A tryptophan near the C-terminus is the landmark of this site on a DRBM domain-containing protein from Fistulina hepatica ATCC 64428. It sits at the end of a helix, just ahead of a short tail.

Target sequence: MNNQHIDGSVRLNNYLQAKNRLNALNYEQYMEGPRNAPTWTVRVKIDGVVLGSASGRQIHIARDLAANQALETLIQAWGY

The binder is an antibody Fv, with this starting sequence: VH: QVQLVESGGGVVKPGGSLRVSCVVSGFTFSSYSMHWVRQAPGKGLEWVSSISIDGSATNYAESVKGRFTISRDNAKNSLYLQMNSLRAEDTAVYYCARAELRSEYALILDPWGQGTLVTVSS VL: QAVVTQPPSVSGAPGQRVIISCTGSGSNIGGANIVHWYQQLPGTAPKLLIYGNNNRASGVPDRFSGSKSGTSASLAITGLQAEDEADYYCQSVGNGGIIVFGGGTKLTVL

Folding the sequences together gives this model.
Amino acid sequence: MNNQHIDGSVRLNNYLQAKNRLNALNYEQYMEGPRNAPTWTVRVKIDGVVLGSASGRQIHIARDLAANQALETLIQAWGY
Amino acid sequence: QVQLVESGGGVVKPGGSLRVSCVVSGFTFSSYSMHWVRQAPGKGLEWVSSISIDGSATNYAESVKGRFTISRDNAKNSLYLQMNSLRAEDTAVYYCARAELRSEYALILDPWGQGTLVTVSS
Amino acid sequence: QAVVTQPPSVSGAPGQRVIISCTGSGSNIGGANIVHWYQQLPGTAPKLLIYGNNNRASGVPDRFSGSKSGTSASLAITGLQAEDEADYYCQSVGNGGIIVFGGGTKLTVL
Repeated sequence: MNNQHIDGSVRLNNYLQAKNRLNALNYEQYMEGPRNAPTWTVRVKIDGVVLGSASGRQIHIARDLAANQALETLIQAWGY
Repeated sequence: QVQLVESGGGVVKPGGSLRVSCVVSGFTFSSYSMHWVRQAPGKGLEWVSSISIDGSATNYAESVKGRFTISRDNAKNSLYLQMNSLRAEDTAVYYCARAELRSEYALILDPWGQGTLVTVSS
Repeated sequence: QAVVTQPPSVSGAPGQRVIISCTGSGSNIGGANIVHWYQQLPGTAPKLLIYGNNNRASGVPDRFSGSKSGTSASLAITGLQAEDEADYYCQSVGNGGIIVFGGGTKLTVL
């Protein structure tokens, strides 16, 4: 199922804020590869559990993708 | 003591409808998402559907979308699966299972009910 | 829908070690993805055996262990006993939080 995933980090923040759970959110990020062409990996943690992960050349894109994955899992468990 | 008890299975003709239920006890039902998993005779497990704690988010396997509807009644500690337009390939034991999102690990199915058999036969 | 592959059957003699594999891709087994294992004794419902790749569920003997490496997960059973004869399923989490089961492995104790 393809959905609107472009602004995943904003959507995740809004969701968590509505659930009064924003304090549970943590991002981990790191880079690998050549300094002039790095690959960024972003992991999204909720209460210490990695619920989303993505990699890419642009850190903000990887963050939005990881956040959207985490959001989809949270909605399945916690609802809208 | 945690219990999940499925019921409502039976024999139905192709194109027919059937509703299976799962009644739970021993835990706070409204705090857990719930899943249906089925197993055709002699075959493996197939995930069917899930529902969030408040019922607002539902998901379905492609093989059942548009035909099956999951629902829950938290006041009655009950989970339901309405199955319409039944086909021979829907013949299976249907299990309900409780899903947890523990602090370290997501989507553990524990425990499972005993299952209820649905047979779709001419 | 993601595909996760298990051998259809595995056998071993009492007292021996067997390994049941669970193979997929980076999107279902690899990376940060988590694998759970279920045991299904003949005529019964599945029950949780291993969660979070390598943690035993309550009441599971220490001869059962799990591991994950790359795009593959493994269930190892040592000191094989007749009561271990069952079907074993791995489970991974797919995109969107969808649960994906492996095809199952029938363990026969010879």

All structures and outcomes here are computed, and none has been checked by experiment. Numbering is sequential along each chain. Binder residues are marked VH or VL, and unmarked residues belong to the target.

At the start, target Trp78 lies against VH Ser52, VH Ile53 and VH Leu101. VH Ser33 touches Ala77, VH Ser50 hydrogen-bonds to Gln76, and the backbones of VL Gly96 and VL Gly97 hydrogen-bond to Glu72 and Gln76, respectively. Each trial modifies the best design so far, the current lead.

Trial 1. Once VH I53G+A57T is in place, the binder is predicted to hold the target more loosely. In CDR-H2, VH Ile53 makes a backbone hydrogen bond with Ala77 besides touching Trp78, and VH Ala57 rests against Ile75 and Tyr80. The variant cannot be placed reliably. Glycine may loosen the loop and threonine may crowd it, but their effects cannot be separated. Neither is kept.

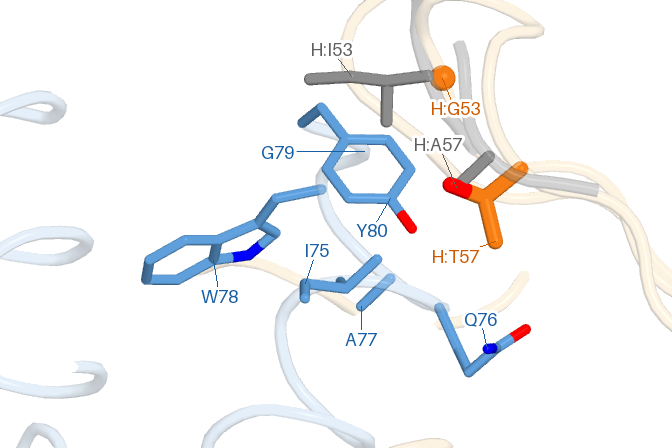
VH I53G+A57T, with old side chains gray, new ones orange and target residues Ile75 to Tyr80 blue. Only one of the repeated predictions is pictured each time, with dashes for its possible hydrogen bonds; only those that persist from model to model count as bonds in the text.

Trial 2. For this binder, VH A57V is predicted to hinder binding. Valine puts a branched side chain where a lone methyl group meets Ile75 and Tyr80, and no dependable binding mode emerges. The space there seems tight, and alanine stays.

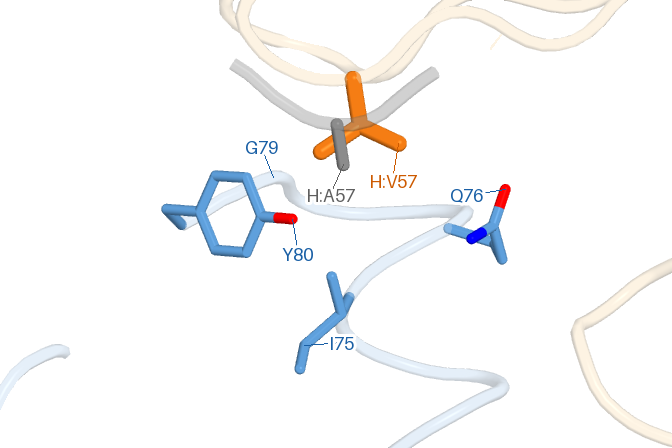
VH A57V beside target Ile75, Gln76, Gly79 and Tyr80.

Trial 3. The model's output for VL I98V is essentially unaltered binding. VL Ile98 in CDR-L3 only grazes Gln76, and valine makes no lasting contact. Elsewhere, VL Ala32 meets Ser53 and Ala54 of the target, and VL Asn33 hydrogen-bonds to Gln69, with no net benefit. The current lead stands.

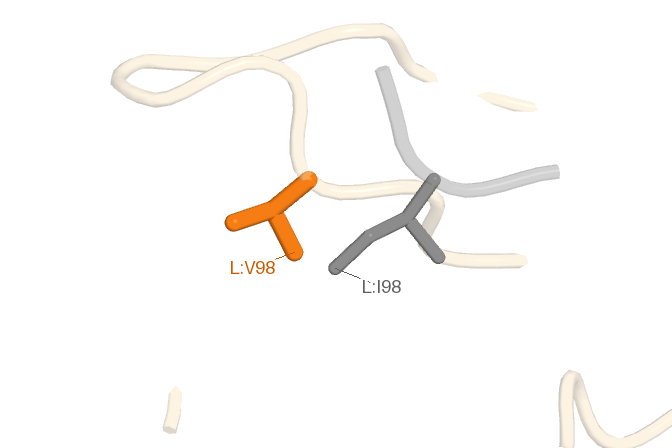
VL I98V, with no target residue near enough to draw.

Trial 4. With VH E104H, the binder is expected to be on par with the current lead. Glutamate and histidine alike merely brush Val49 from CDR-H3, so exchanging an acid for a polar ring apparently matters little. Glutamate remains.

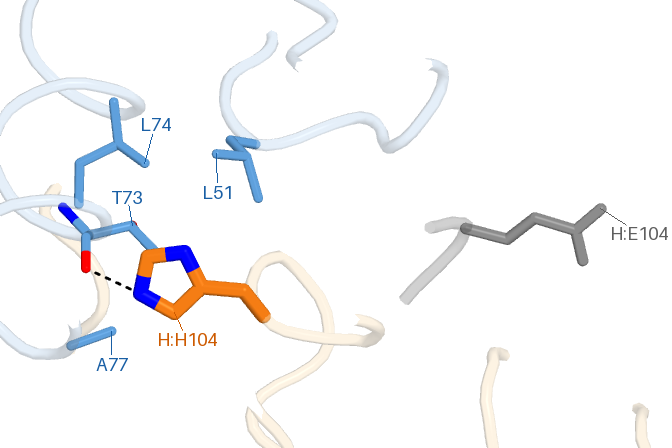
VH E104H with target Leu51, Thr73, Leu74 and Ala77, the old binder laid onto the new pose.

Trial 5. Variant VH I53M+L101F has higher predicted affinity than the current lead. VH Met53 preserves both the backbone bond to Ala77 and the contact with Trp78. In CDR-H3, VH Phe101 trades leucine's contact with Trp78 for Val49, Leu51 and Ala77. VH Glu104 gains a salt bridge with Lys45 and VL Asn95 a hydrogen bond to Gln69, while VL Gly97 loses its bond to Gln76. The ring plausibly helps by covering hydrophobic surface between strand and helix, though neither change is tested alone. Both are carried forward.

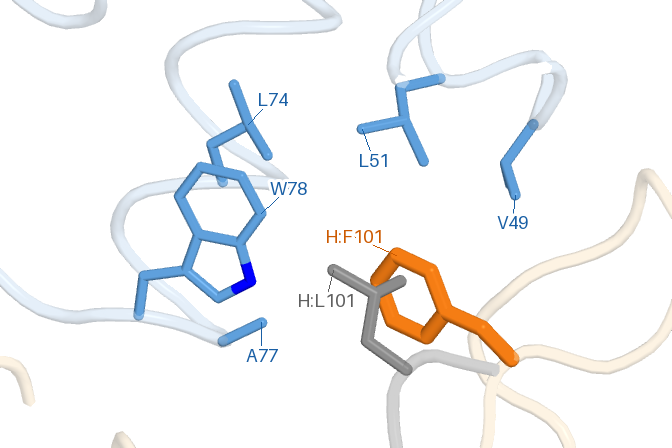
VH L101F among target Val49, Leu51, Ala77 and Trp78.

Trial 6. The computed effect of VH S56I+A57Y on affinity is strongly detrimental. VH Ser56 hydrogen-bonds to the backbone of Tyr80, and isoleucine has no hydroxyl to offer. Tyrosine is also far bulkier than the alanine beside Ile75 and Tyr80. Either could explain why the variant finds no convincing fit, and both are discarded.

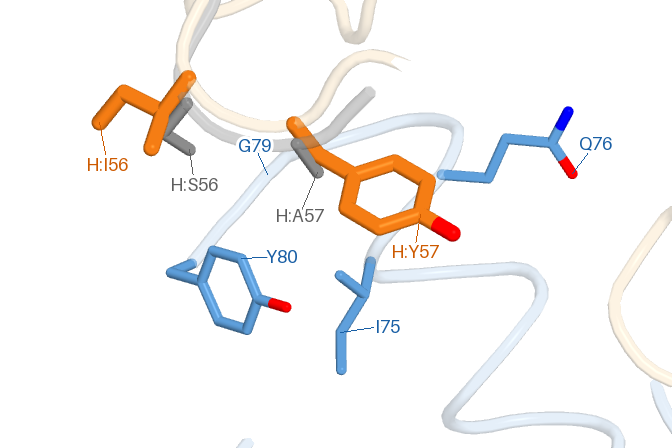
VH S56I+A57Y near target Ile75, Gln76, Gly79 and Tyr80.

Trial 7. Once VH S33G+S50W+D54E is introduced, modelled binding is far looser. The changes remove the CDR-H1 serine touching Ala77 and the CDR-H2 serine bonded to Gln76, and lengthen an acid at the fringe of Trp78, Gly79 and Tyr80. Crowding by the new tryptophan is a reasonable suspicion, but the complex is too uncertain to assign blame. None is retained.

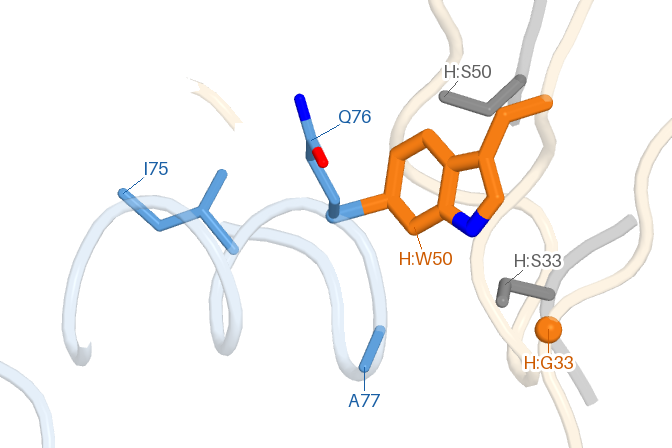
VH S33G+S50W with target Ile75, Gln76 and Ala77.

Trial 8. For this binder, VL V93L is predicted to be roughly neutral. Valine at this CDR-L3 position has no stable partner, and the longer leucine just reaches Gln69. VH Ser50 gains packing against Gln76, but VH Phe101 loses Ala77 and VL Asn95 loses its bond to Gln69. These shifts may cancel, and valine stays.

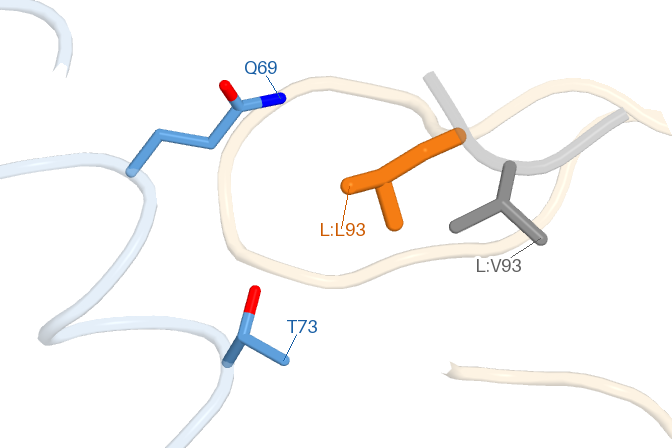
VL V93L near target Gln69 and Thr73.

Trial 9. For VL G96R, the model gives about the same binding. VL Gly96 now skims Gln69, Glu72, Thr73 and Gln76. Arginine lies against Glu72, and VL Gly97 regains its backbone bond to Gln76. The opposite charges look well matched, yet no salt bridge appears. The current lead is unchanged.

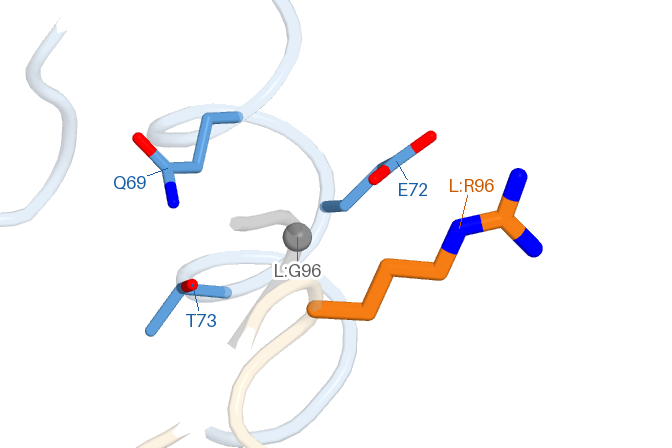
VL G96R beside target Gln69, Glu72 and Thr73.

Trial 10. VH A57L+F101M is expected to make a much poorer binder than the current lead. Leucine enlarges the side chain facing Ile75 and Tyr80, while flexible methionine replaces the ring on Val49, Leu51 and Ala77. No trustworthy arrangement results. Crowding at VH position 57 would agree with trial 2, although losing the ring may contribute. Both are dropped.

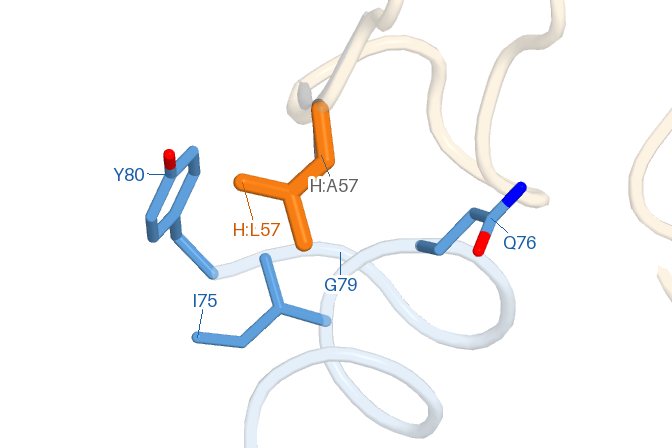
VH A57L with target Ile75, Gln76 and Tyr80, the variant laid onto the earlier design's pose.

Trial 11. Variant VL G97E has far lower predicted affinity than the current lead. VL Gly97 lightly touches Thr73 and Gln76, and with glutamate the binder's position becomes uncertain. CDR-L3 may pass too close to the helix to admit a charged side chain, or may need glycine's backbone freedom. Glycine stays.

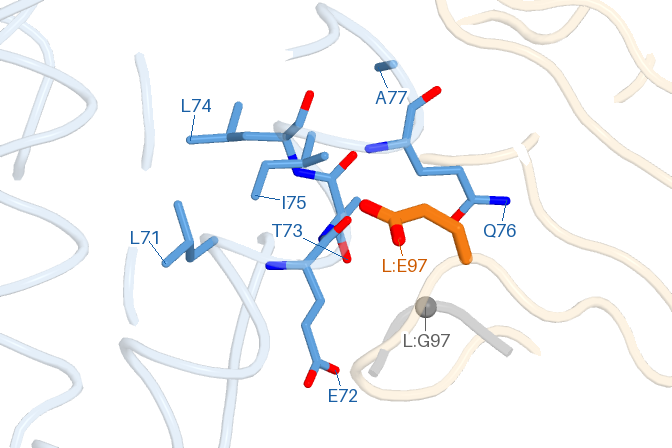
VL G97E along target Leu71 to Ala77, the variant laid onto the earlier design's pose.

Trial 12. The expected effect of VH S33T+S56R+L107R on affinity is severely detrimental. Threonine adds a branch beside Ala77, one arginine replaces the serine bonded to Tyr80, and another replaces a CDR-H3 leucine that scarcely reaches Gln76. Added bulk and charge may both be costly, but there is no reliable structure in which to check. All are set aside.

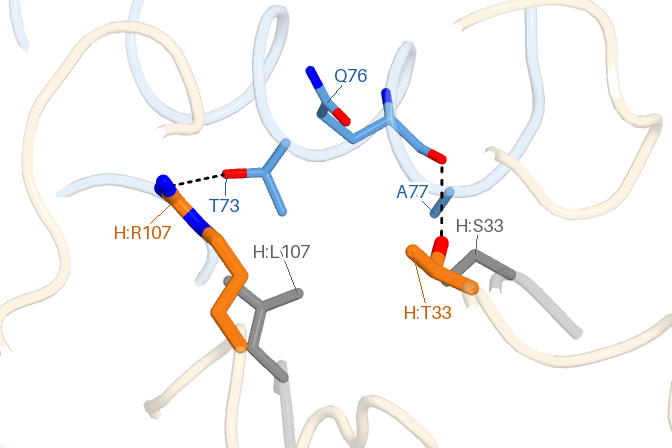
VH S33T+L107R near target Thr73, Gln76 and Ala77.

Trial 13. Once VH L107F is in place, the binder is predicted to hold the target more tightly. Where leucine only grazes Gln76, phenylalanine lies across Thr73, Gln76 and Ala77. The backbones of VL Gly96 and VL Gly97 gain hydrogen bonds to Gln76 and Thr73, respectively, while VH Ser50 loses its bond to Gln76. Made alone, this change earns the credit, probably because the broad ring fills spare room against the helix. It joins the current lead.

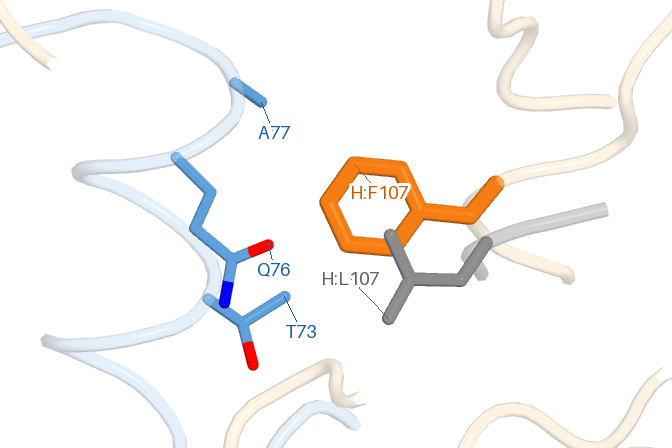
VH L107F with target Thr73, Gln76 and Ala77.

Trial 14. For this binder, VL G96E is predicted to hinder binding. In the current lead, the glycine backbone bonds to Thr73 and Gln76. Glutamate instead presses against Glu72, bringing negative charges together. VL Asn95 also loses contact with Gln69, and VL Gly97 its bond to Thr73. Since arginine is tolerated here in trial 9, repulsion is a likelier cause than size. The change is rejected.

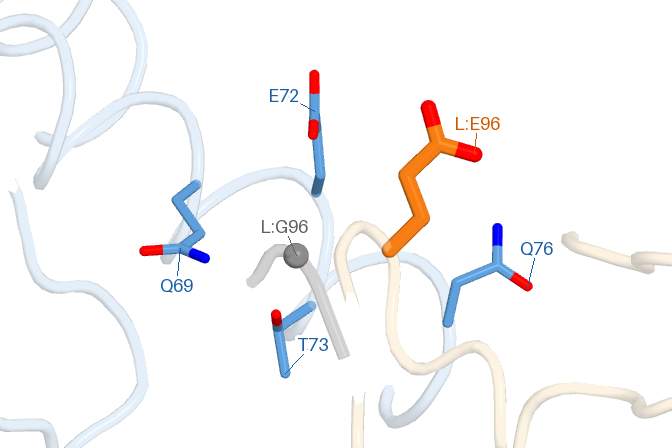
VL G96E beside target Gln69, Glu72, Thr73 and Gln76.

Trial 15. The model's output for VH E104F + VH A106G + VL G96R is greatly improved binding. VH Glu104 by now rests on Gly48; phenylalanine keeps that contact and adds a backbone-to-backbone hydrogen bond with Asp47. VH Ala106 brushes Val49 and Leu51, and glycine only Val49. VL Arg96 exchanges glycine's backbone bonds for contact with Glu72. Nearby, VH Phe101 gains Ile46 and Asp47 but leaves Ala77, and VH Ala57 gains Gln76. VH Phe107 loses Thr73, and VL Asn95 loses Gln69.

One reading is that removing an acid near Asp47 and adding a flexible glycine lets CDR-H3 settle onto the target loop. Arginine alone is neutral on an earlier lead, which points toward the VH changes or a joint effect, without isolating any one. All three are carried forward.

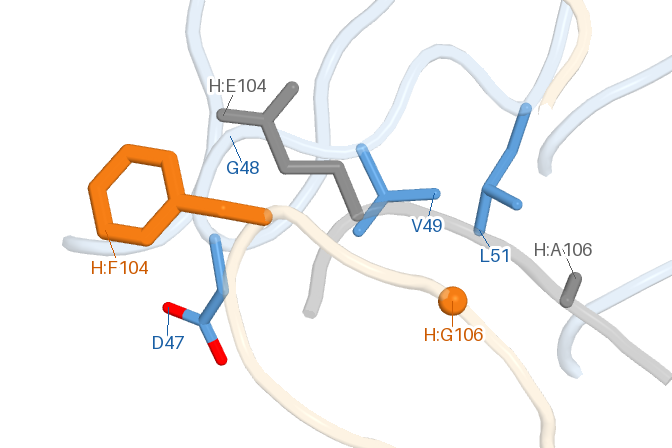
VH E104F+A106G with target Asp47, Gly48, Val49 and Leu51.

Trial 16. With VH S103K + VL G31A, the binder is expected to be about level with the current lead. In CDR-H3, serine lightly touches Asp47 and Val49, whereas lysine lies against Asp47. In CDR-L1, alanine remains as marginal to Arg43 as glycine. The added contact brings no evident gain, and neither change is kept.

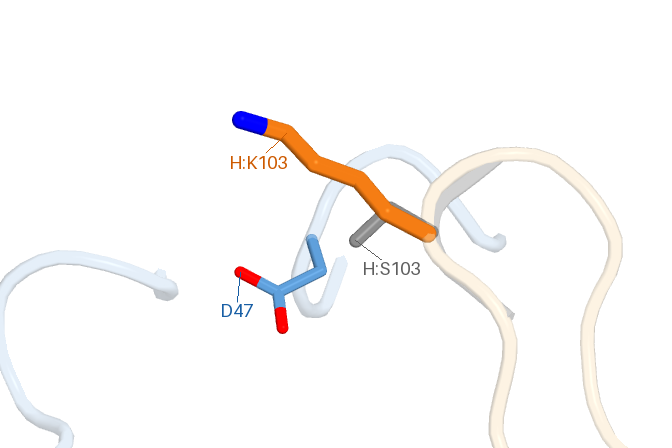
VH S103K beside target Asp47.

Trial 17. Variant VH S103K, on its own, has predicted affinity similar to the current lead's. Lysine again turns a glancing contact with Asp47 into a closer one, without a salt bridge. A benefit masked by the VL change in trial 16 therefore looks unlikely; perhaps water screens the attraction. Serine stays.

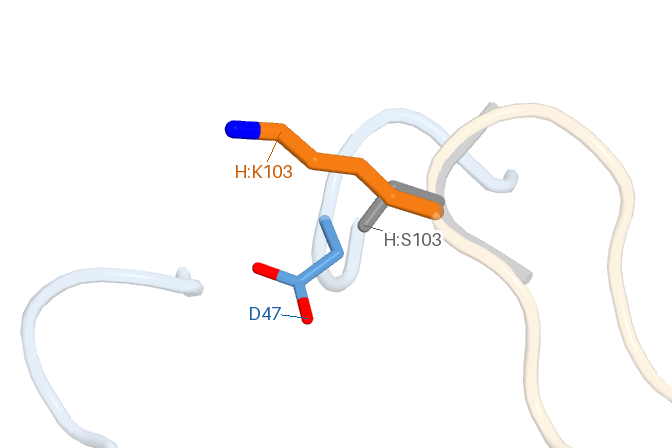
VH S103K as a single change, with target Asp47.

The best design overall comes from trial 15 and is predicted to bind far better than the start, with a confidently modelled interface. It carries VH I53M+L101F+E104F+A106G+L107F and VL G96R.

Final sequence: VH: QVQLVESGGGVVKPGGSLRVSCVVSGFTFSSYSMHWVRQAPGKGLEWVSSISMDGSATNYAESVKGRFTISRDNAKNSLYLQMNSLRAEDTAVYYCARAEFRSFYGFILDPWGQGTLVTVSS VL: QAVVTQPPSVSGAPGQRVIISCTGSGSNIGGANIVHWYQQLPGTAPKLLIYGNNNRASGVPDRFSGSKSGTSASLAITGLQAEDEADYYCQSVGNRGIIVFGGGTKLTVL

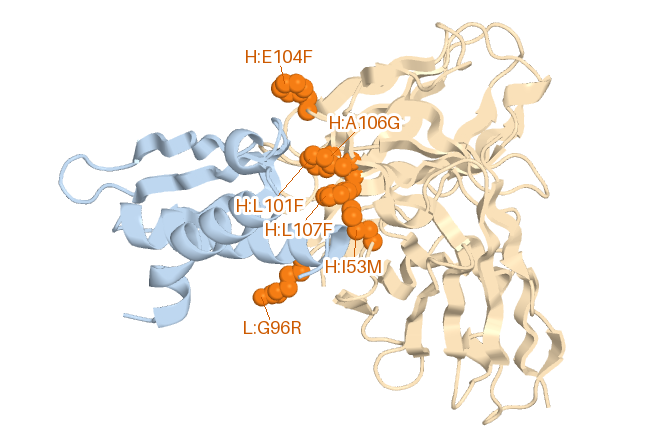
The whole final complex, with the target pale blue, the binder pale orange and side chains that differ from the start as orange spheres.

Against this target, the predictions favor an aromatic CDR-H3: VH Phe101 on Ile46, Asp47 and Val49, VH Phe104 on Gly48 with its backbone bonded to Asp47, and VH Phe107 on Ala77. Only the last is shown to help by itself. At the helix end and tail, they favor a hydrophobic VH residue 53 that touches Trp78 and bonds through its backbone to Ala77. Its neighbours are small, with VH Ser33 and VH Ser52 on Ala77, VH Ser56 bonded to Tyr80, and VH Ala57 against Ile75, Gln76 and Tyr80. VH Asn59 on Gln76, VL Ala32 on Arg43 and Val50, and VL Arg96 on Glu72 complete the interface.

The predictions argue against enlarging VH Ala57 and against glutamate at VL position 96 or 97. Replacing the serines at VH positions 33, 50 and 56 also looks risky, though that evidence comes only from combined changes. Simply placing a positive charge beside Asp47 or Glu72 is tolerated, but brings no predicted gain on its own.